The target is a CMP/dCMP-type deaminase domain-containing protein from Pseudomonadota.

Target sequence: MKWHYRFMELAKLVATWSKDTSTKTGAVIVGPDKEIRATGYNGFVRGVDDDVFERFERPTKYDFFEHAERNAVYNACLCGTCVKGCVLYATHFPCTDCTRAIIQSGIKLVVTNPLVIDKNTPHNTWRDRITYSEQMLKEAGVELMILPPQE

Starting minibinder: GKITAQDLAKKMPKLLKKVAKEVNEKKDLSREEKKEILKDFFEENSKNYSEEEKEIIEDNVDYYVDYVEGWVKMLR

The two are predicted to dock like this:
């Protein structure tokens, strides 16, 4: 129990490394003996110039930024580190793209926080989109845990 | 500054844990049934919240149900 909060705090620390001016996200992949296997934060992919101001503006930003969860999985891949059976801690609820990567990499448990929904977003179907992530995780046998606030 | 649903959740871990205990005891509840239990607890404690806080709670029931489900998993 206390380890879930420890690794979530680590994911939050990793998130601070992001250059994203609006939403900084972080992820940590942990093995069964509590060993850290990979980390990731959202940002430009390796080698792509992230000092070009126009690339931080919407909608161009969506084409250049990679998500923290996928970065963590690919960082493990880059190092030849297996993540099958690991736990992924994510500061933000995974989108469907990241959920597919989580499943295909063999991660067994995702520990995260609820999606923050901006009530100013009109005609929002965010709950339906999160339902797809939740449904894929359930069907694939990947457990999802929303980490409650500490007292 | 304006309070967010996330900020308010940090002030309510005891309430959310109480809701989770009831949800866990009743077993096999639908998400809608969990929402109703959560709403009942908020109504019972409504004097503890400002009108702004009450509106945030009402607008973000799904957000708080997600936390309740997290507590249920921790109880098992």
């Amino acid at each position: 129990m206390k380890w879930h909060y420890r690794f979530m705090e680590l994911a939050k620390l990793v998130a601070t490394w992001s250059k994203d001016t609006s939403t900084k996200t972080g992820a940590v992949i942990v093995g069964p003996d509590k060993e850290i296997r990979a980390t990731g934060y959202n940002g430009f992919v390796r080698g792509v110039d992230d000092d070009v101001f126009e690339r931080f503006e919407r909608p161009t930003k969506y084409d250049f930024f990679e998500h923290a969860e996928r970065n963590a999985v690919y960082n493990a891949c880059l190092c030849g580190t297996c993540v099958k059976g690991c736990v992924l801690y994510a500061t933000h609820f995974p989108c469907t793209d990241c959920t597919r990567a989580i499943i295909q990499s063999g991660i067994k448990l995702v520990v995260t926080n609820p999606l923050v929904i901006d009530k100013n977003t009109p005609h929002n179907t965010w709950r339906d989109r999160i339902t797809y992530s939740e449904q894929m995780l359930k069907e694939a046998g990947v457990e999802l845990m929303i980490l409650p606030p500490q007292e | 500054g304006k309070i967010t649903a996330q900020d308010l959740a940090k002030k309510m871990p005891k309430l959310l844990k109480k809701v989770a205990k009831e949800v866990n005891e009743k077993k096999d509840l639908s998400r809608e049934e969990k929402k109703e239990i959560l709403k009942d607890f908020f109504e019972e404690n409504s004097k503890n919240y400002s009108e702004e806080e009450k509106e945030i709670i009402e607008d973000n029931v799904d957000y708080y149900v997600d936390y309740v489900e997290g507590w249920v998993k921790m109880l098992r």

All structures and binding effects described here are computed predictions, not measurements.

Binding is evaluated for K27E, Y63F and W71I, which together are predicted to hurt it. In the starting binder, Tyr63 and Trp71 on helix 3 rest against target Pro114 and Pro148 respectively, while the loop residue Lys27 has no steady partner. The variant cannot be placed reliably on the target. Aromatic rings stack well on proline, so losing the tryptophan may matter, but the three swaps cannot be separated. The starting sequence remains the working design.

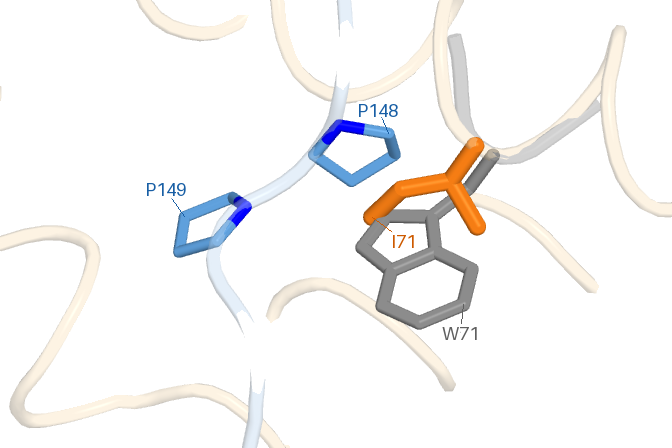
W71I overlaid on the earlier pose near target Pro148 and Pro149, with the old side chain gray, the new one orange and target residues blue. Each close-up shows one of several predicted models, with close polar atoms joined by dashes; the discussion ignores those that don't recur across predictions.

The combined D59F, N60S and Y63H change seems to hurt predicted binding. On binder helix 3, Asp59 forms a salt bridge with target Lys119, Tyr63 touches target Pro114, and Asn60 makes no lasting contact. Phenylalanine cannot keep that bridge, and histidine offers a smaller, more polar ring. Either could contribute, but no dependable pose emerges, and the swaps are dropped.

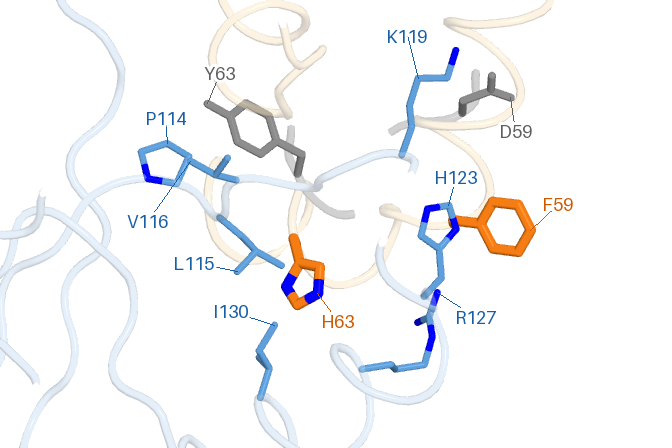
Y63H and D59F, with target residues including Pro114, Lys119 and Arg127.

With Q6F and D66I installed, the binder is expected to prove inferior. Its Gln6, on helix 1, only grazes target Val116. Its Asp66, on helix 3, lies against target Pro114 and Ile146 and pairs with Arg127, though it is also near the target's negative Glu134. Isoleucine may be a poor fit between these charged neighbours, but the variant's placement is uncertain and neither swap is isolated. Neither is kept.

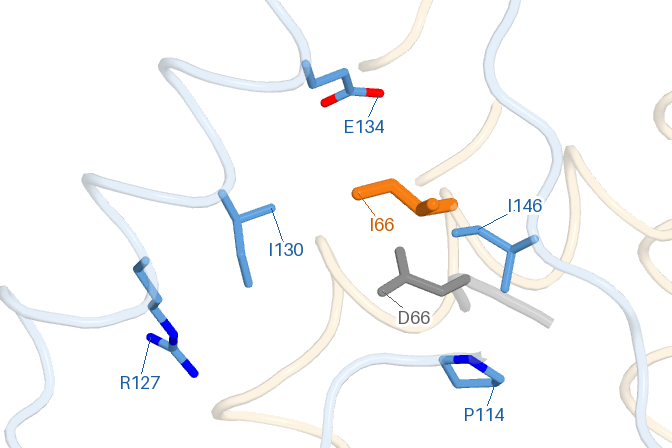
D66I among target Pro114, Arg127, Ile130, Glu134 and Ile146.

K73Y and M74L are assessed together. Predicted verdict: loss. Near the end of binder helix 3, Lys73 hydrogen-bonds to the backbone of target Leu144, and Met74 nestles against target Met1, Tyr5 and Pro148. A ring and a branched side chain may lack the flexible reach of the originals, although there is no trustworthy pose to check. The working design is unchanged.

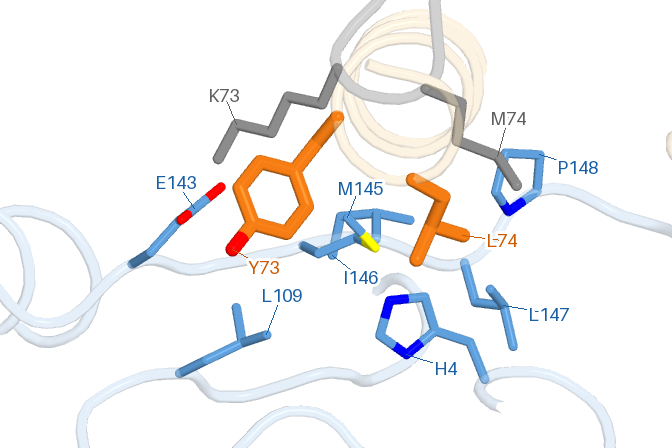
M74L and K73Y overlaid on the earlier pose, near target His4, Glu143, Met145 and Pro148.

Taken as a pair, R31A and K73V may well make the binder hold less tightly than the working design, according to the prediction. Alanine removes a possible repulsion between Arg31, on binder helix 2, and target Arg127. Valine, however, has no side-chain donor for the backbone of target Leu144. The variant finds no clear binding position, so any relief from the first swap goes unseen, and both are discarded.

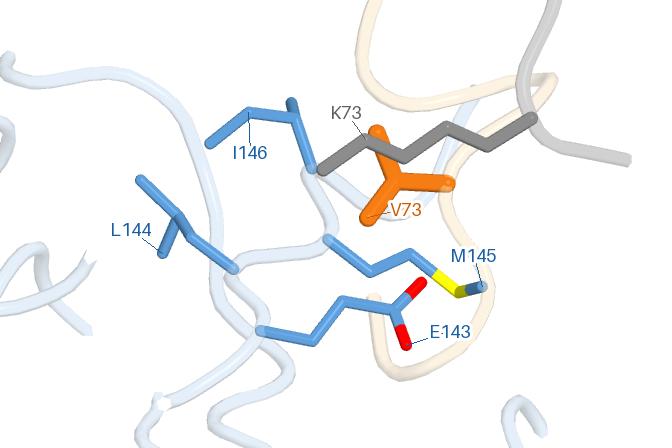
K73V overlaid on the earlier pose beside target Glu143, Leu144, Met145 and Ile146.

Binding is evaluated for Y67V, W71V and M74K, which are computed to weaken it. All three helix 3 residues originally touch target Pro148, and binder Tyr67 also spreads across target Pro114, Ile146, Leu147 and Pro149. Shrinking two rings and adding a charge plausibly dismantles this nonpolar patch. No convincing complex is modelled, and the swaps are left behind.

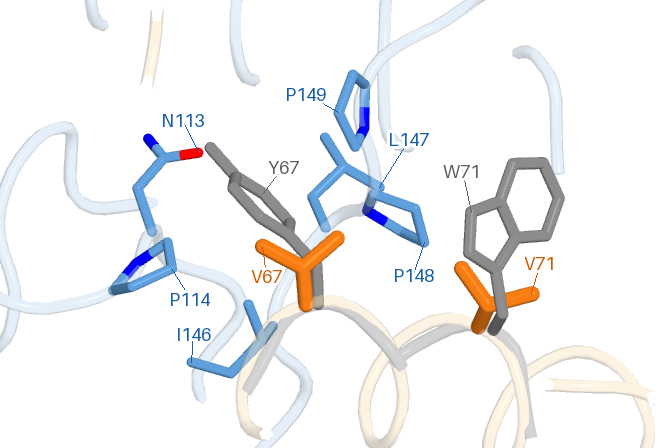
Y67V and W71V overlaid on the earlier pose, with target Pro114, Ile146, Pro148 and Pro149.

The G70Y change seems to hurt modelled binding. Gly70, on binder helix 3, just brushes target Ile146 and Pro148. Having no side chain may be what lets the helix come so close, and tyrosine would probably crowd that space. The variant has no reliable pose to confirm this, and glycine stays.

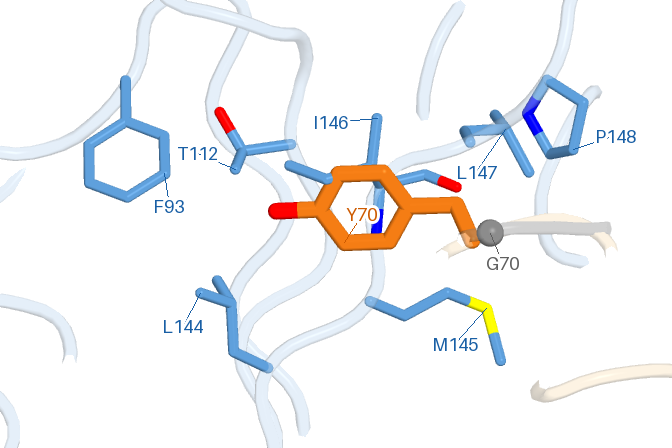
G70Y overlaid on the earlier pose, near target Leu144, Met145, Ile146 and Pro148.

With Y63F, D66E and Y67L installed, the binder is predicted to be a poorer one. These helix 3 swaps look mild, but all three original residues touch target Pro114. Together they remove a hydroxyl, lengthen the acid that pairs with target Arg127, and take away the ring lying along target Ile146 to Pro149. Without a settled pose the cost cannot be assigned, and none is adopted.

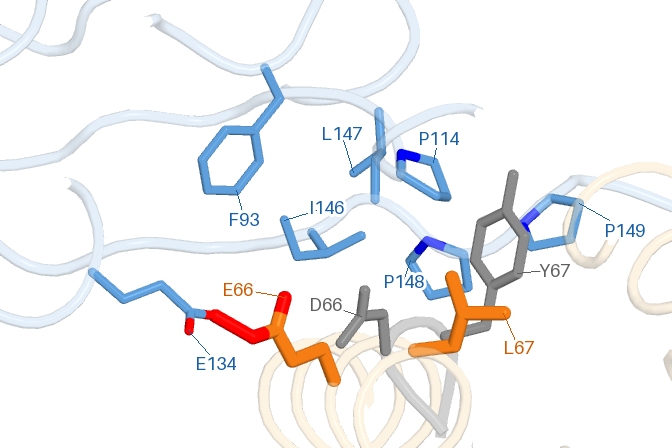
Y67L and D66E, with target residues including Pro114, Glu134, Ile146 and Pro148.

K73V is assessed by itself. Predicted verdict: loss. This swap is therefore unfavorable even without R31A. The complex is again poorly defined, but a reasonable inference is that binder Lys73 needs its long reach and amine to meet the backbone of target Leu144. That also fits the earlier variant carrying tyrosine here. Lysine is retained.

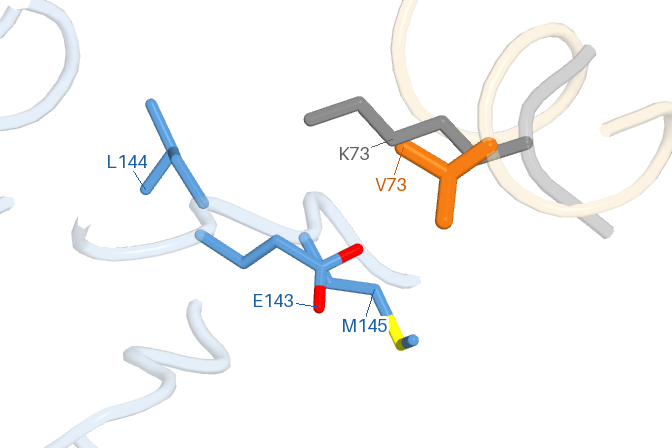
K73V beside target Glu143, Leu144 and Met145.

Taken alone, the Y63L variant is predicted to bind more tightly than the working design. Leucine keeps the helix 3 contact with target Pro114. Elsewhere, binder Ala9 now meets target Pro149, binder Lys73 meets target Met145, and binder Met74 meets target His4. Binder Asp66 loses touch with target Pro114 but also escapes the like charge of Glu134. A compact aliphatic side chain may let the helices settle more comfortably. This variant becomes the working design.

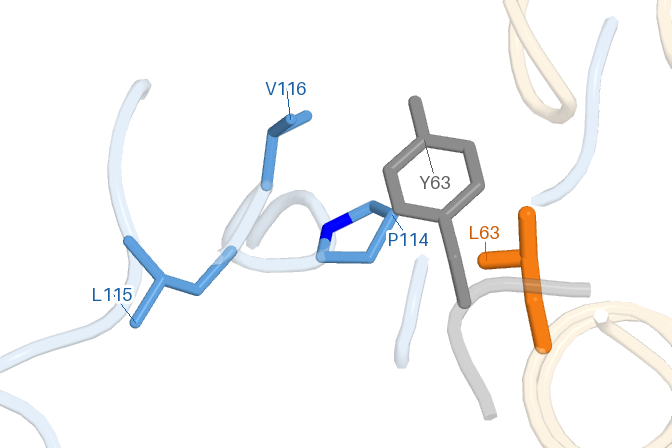
Y63L beside target Pro114, Leu115 and Val116.

Binding is evaluated for L63Y and W71L, which are predicted to hurt it badly. The first swap undoes the previous gain at target Pro114, and the second removes the binder's broad ring from target Pro148. No credible pose results. The drop is larger than the reversal alone would suggest, hinting that leucine replaces Trp71 poorly. The working design keeps Leu63 and Trp71.

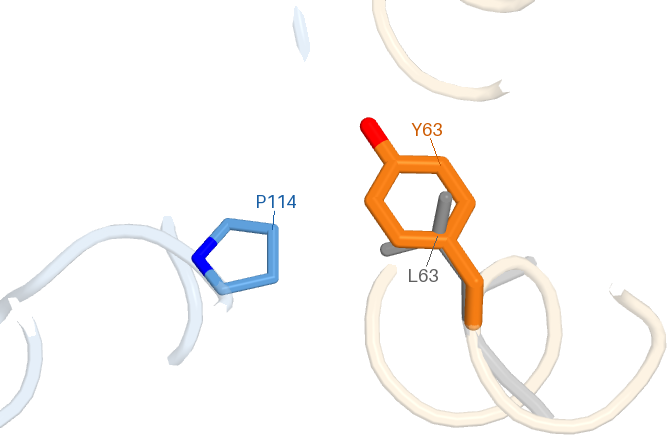
L63Y overlaid on the earlier pose next to target Pro114.

The joint P13A and D66R change seems to help predicted binding. Binder Arg66 keeps the aspartate's contact with target Ile146, adds one with Trp126 and forms a salt bridge with Glu134. Its long stem and positive tip appear well matched to that mixed surface. On binder helix 1, Ala13 touches target Glu151 as proline did, and may make the helix more regular.

The pose also shifts. Binder Arg31 now pairs with target Glu134 too, and binder Lys14 reaches target Glu151 while binder Lys17 loses its bridge to it. Both swaps enter the working design, with their separate shares unresolved by this variant.

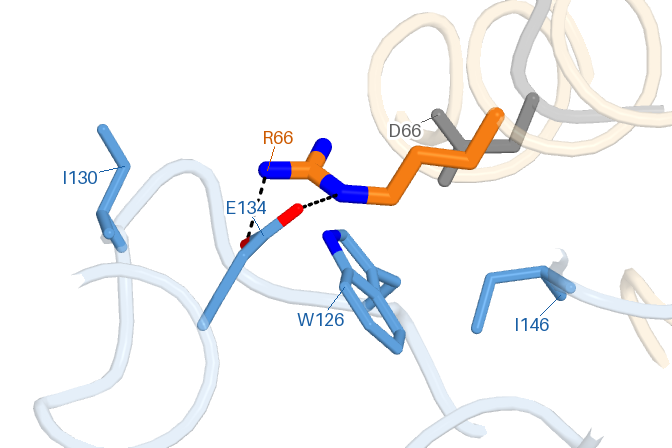
D66R among target Trp126, Ile130, Glu134 and Ile146.

With Q6W, E25K and I57M installed, the binder is expected to prove superior. Where its Gln6 only skimmed target Val116 and Asn124, Trp6 lies against target Leu115 and Pro149, nonpolar partners suited to a large ring. Binder positions 25, on helix 1, and 57, on helix 3, have no steady target contact before or after. Binder Leu63 moves from target Pro114 to Leu115, binder Tyr67 leaves Pro114 and hydrogen-bonds to target Asn113, and binder Asp62 comes against target Arg127. Tryptophan offers the most visible explanation, but it is not tested alone. All three swaps are carried forward.

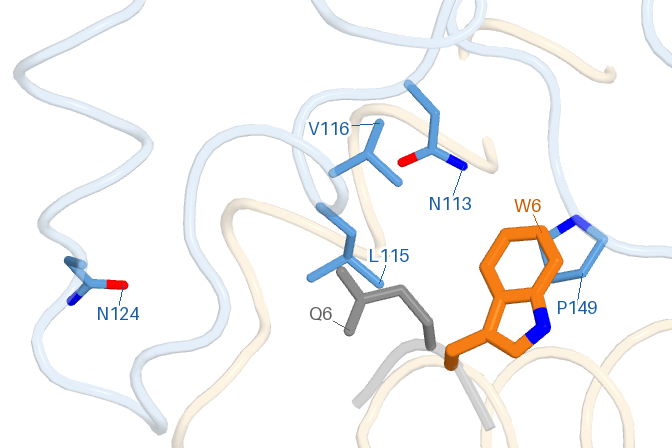
Q6W with target Asn113, Leu115, Val116, Asn124 and Pro149.

R66D and Y67L are assessed together. Predicted verdict: a large loss. Binder Asp66 still touches target Ile146, but gives up Trp126 and puts a negative charge near Glu134, which also loses its bridge to binder Arg31. Binder Leu67 retains target Pro148 and Pro149, but no longer reaches Ile146 or Leu147 and cannot hydrogen-bond to Asn113. New contacts from binder Trp6 and Leu63 to target Pro114 apparently do not compensate. Both swaps are rejected.

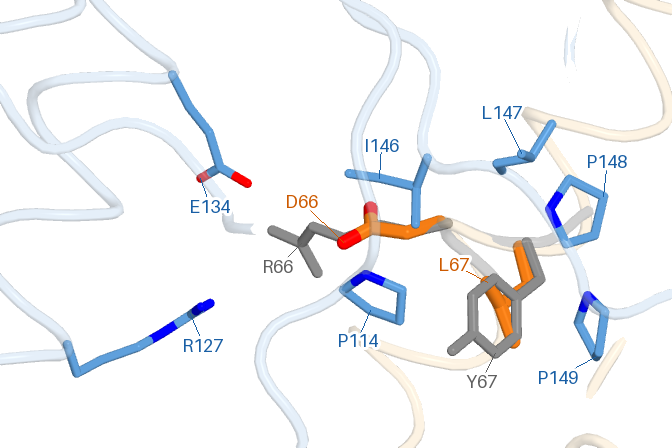
Y67L and R66D, with target residues including Glu134, Ile146, Pro148 and Pro149.

Taken alone, the R66D variant is computed to bind less tightly than the working design. Aspartate holds only target Ile146, both salt bridges to target Glu134 disappear, and binder Trp6 and Leu63 slip off target Leu115. This isolates a benefit of Arg66, which stays. Because the loss is milder than with Y67L added, the comparison also supports a contribution from binder Tyr67.

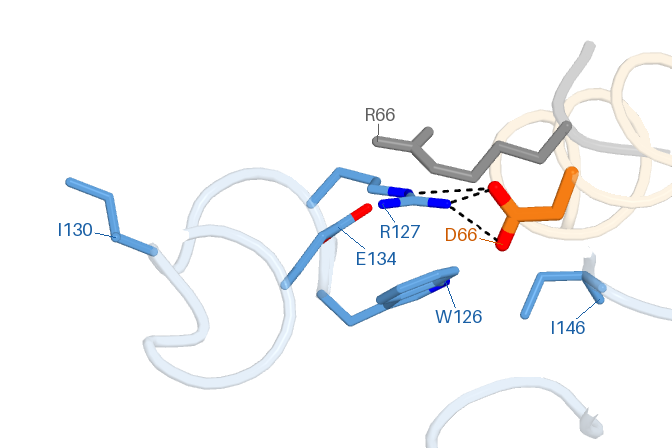
R66D among target Trp126, Arg127, Ile130, Glu134 and Ile146.

Binding is evaluated for R66L, which is predicted to weaken it greatly. Leucine preserves the packing against target Trp126 and Ile146 but cannot pair with Glu134, suggesting that nonpolar contact is not enough here. The binder also loses the contacts of its Asp62, Tyr67 and Met74 with target Arg127, Leu147 and His4 respectively. The contacts do not clearly explain why leucine fares worse than aspartate. Arginine is kept.

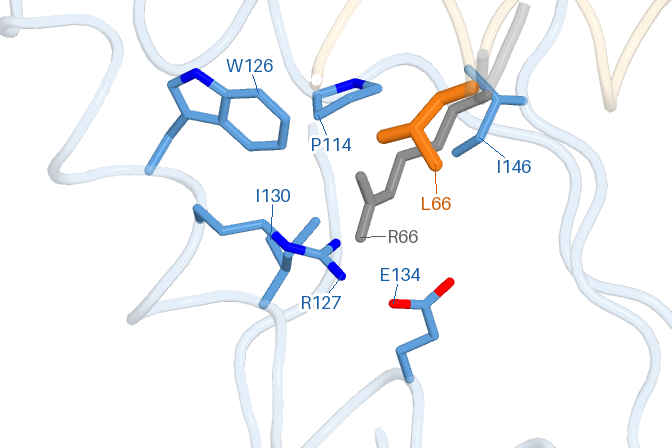
R66L with target residues including Trp126, Arg127, Glu134 and Ile146.

The best design overall carries Q6W, P13A, E25K, I57M, Y63L and D66R. It is predicted to bind far better than the starting design, with a confidently modelled interface.

Final sequence: GKITAWDLAKKMAKLLKKVAKEVNKKKDLSREEKKEILKDFFEENSKNYSEEEKEIMEDNVDLYVRYVEGWVKMLR

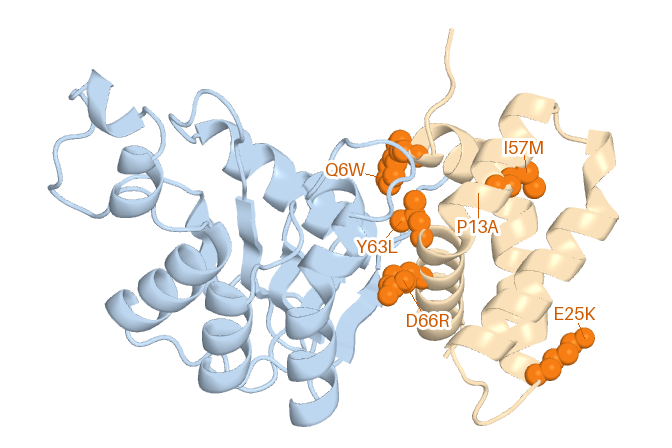
The whole final complex, with the target pale blue, the binder pale orange and side chains that differ from the start as orange spheres.

Against this target, the predictions favor a binder that covers the stretch from target Met145 to Pro149 with aromatic and other nonpolar side chains. Binder Tyr67 is central, combining broad packing with a hydrogen bond to target Asn113. Binder Trp71 and Met74 cover target Pro148, and binder Trp6 spans target Leu115 and Pro149, though these three are only tested alongside other swaps. At binder position 63, leucine is preferred to tyrosine and ends up against target Leu115 and Trp126.

Around that patch, the predictions favor complementary charges. The clearest case is binder Arg66, which both packs against the target and pairs with its Glu134, joined by binder Arg31. In the final model, binder Asp62 also pairs with target Arg127, and binder Lys73 with target Glu143. The binder changes to avoid are aspartate or leucine at 66, a bulky ring at 70, valine at 73, and probably smaller aliphatic replacements for the rings at 67 and 71.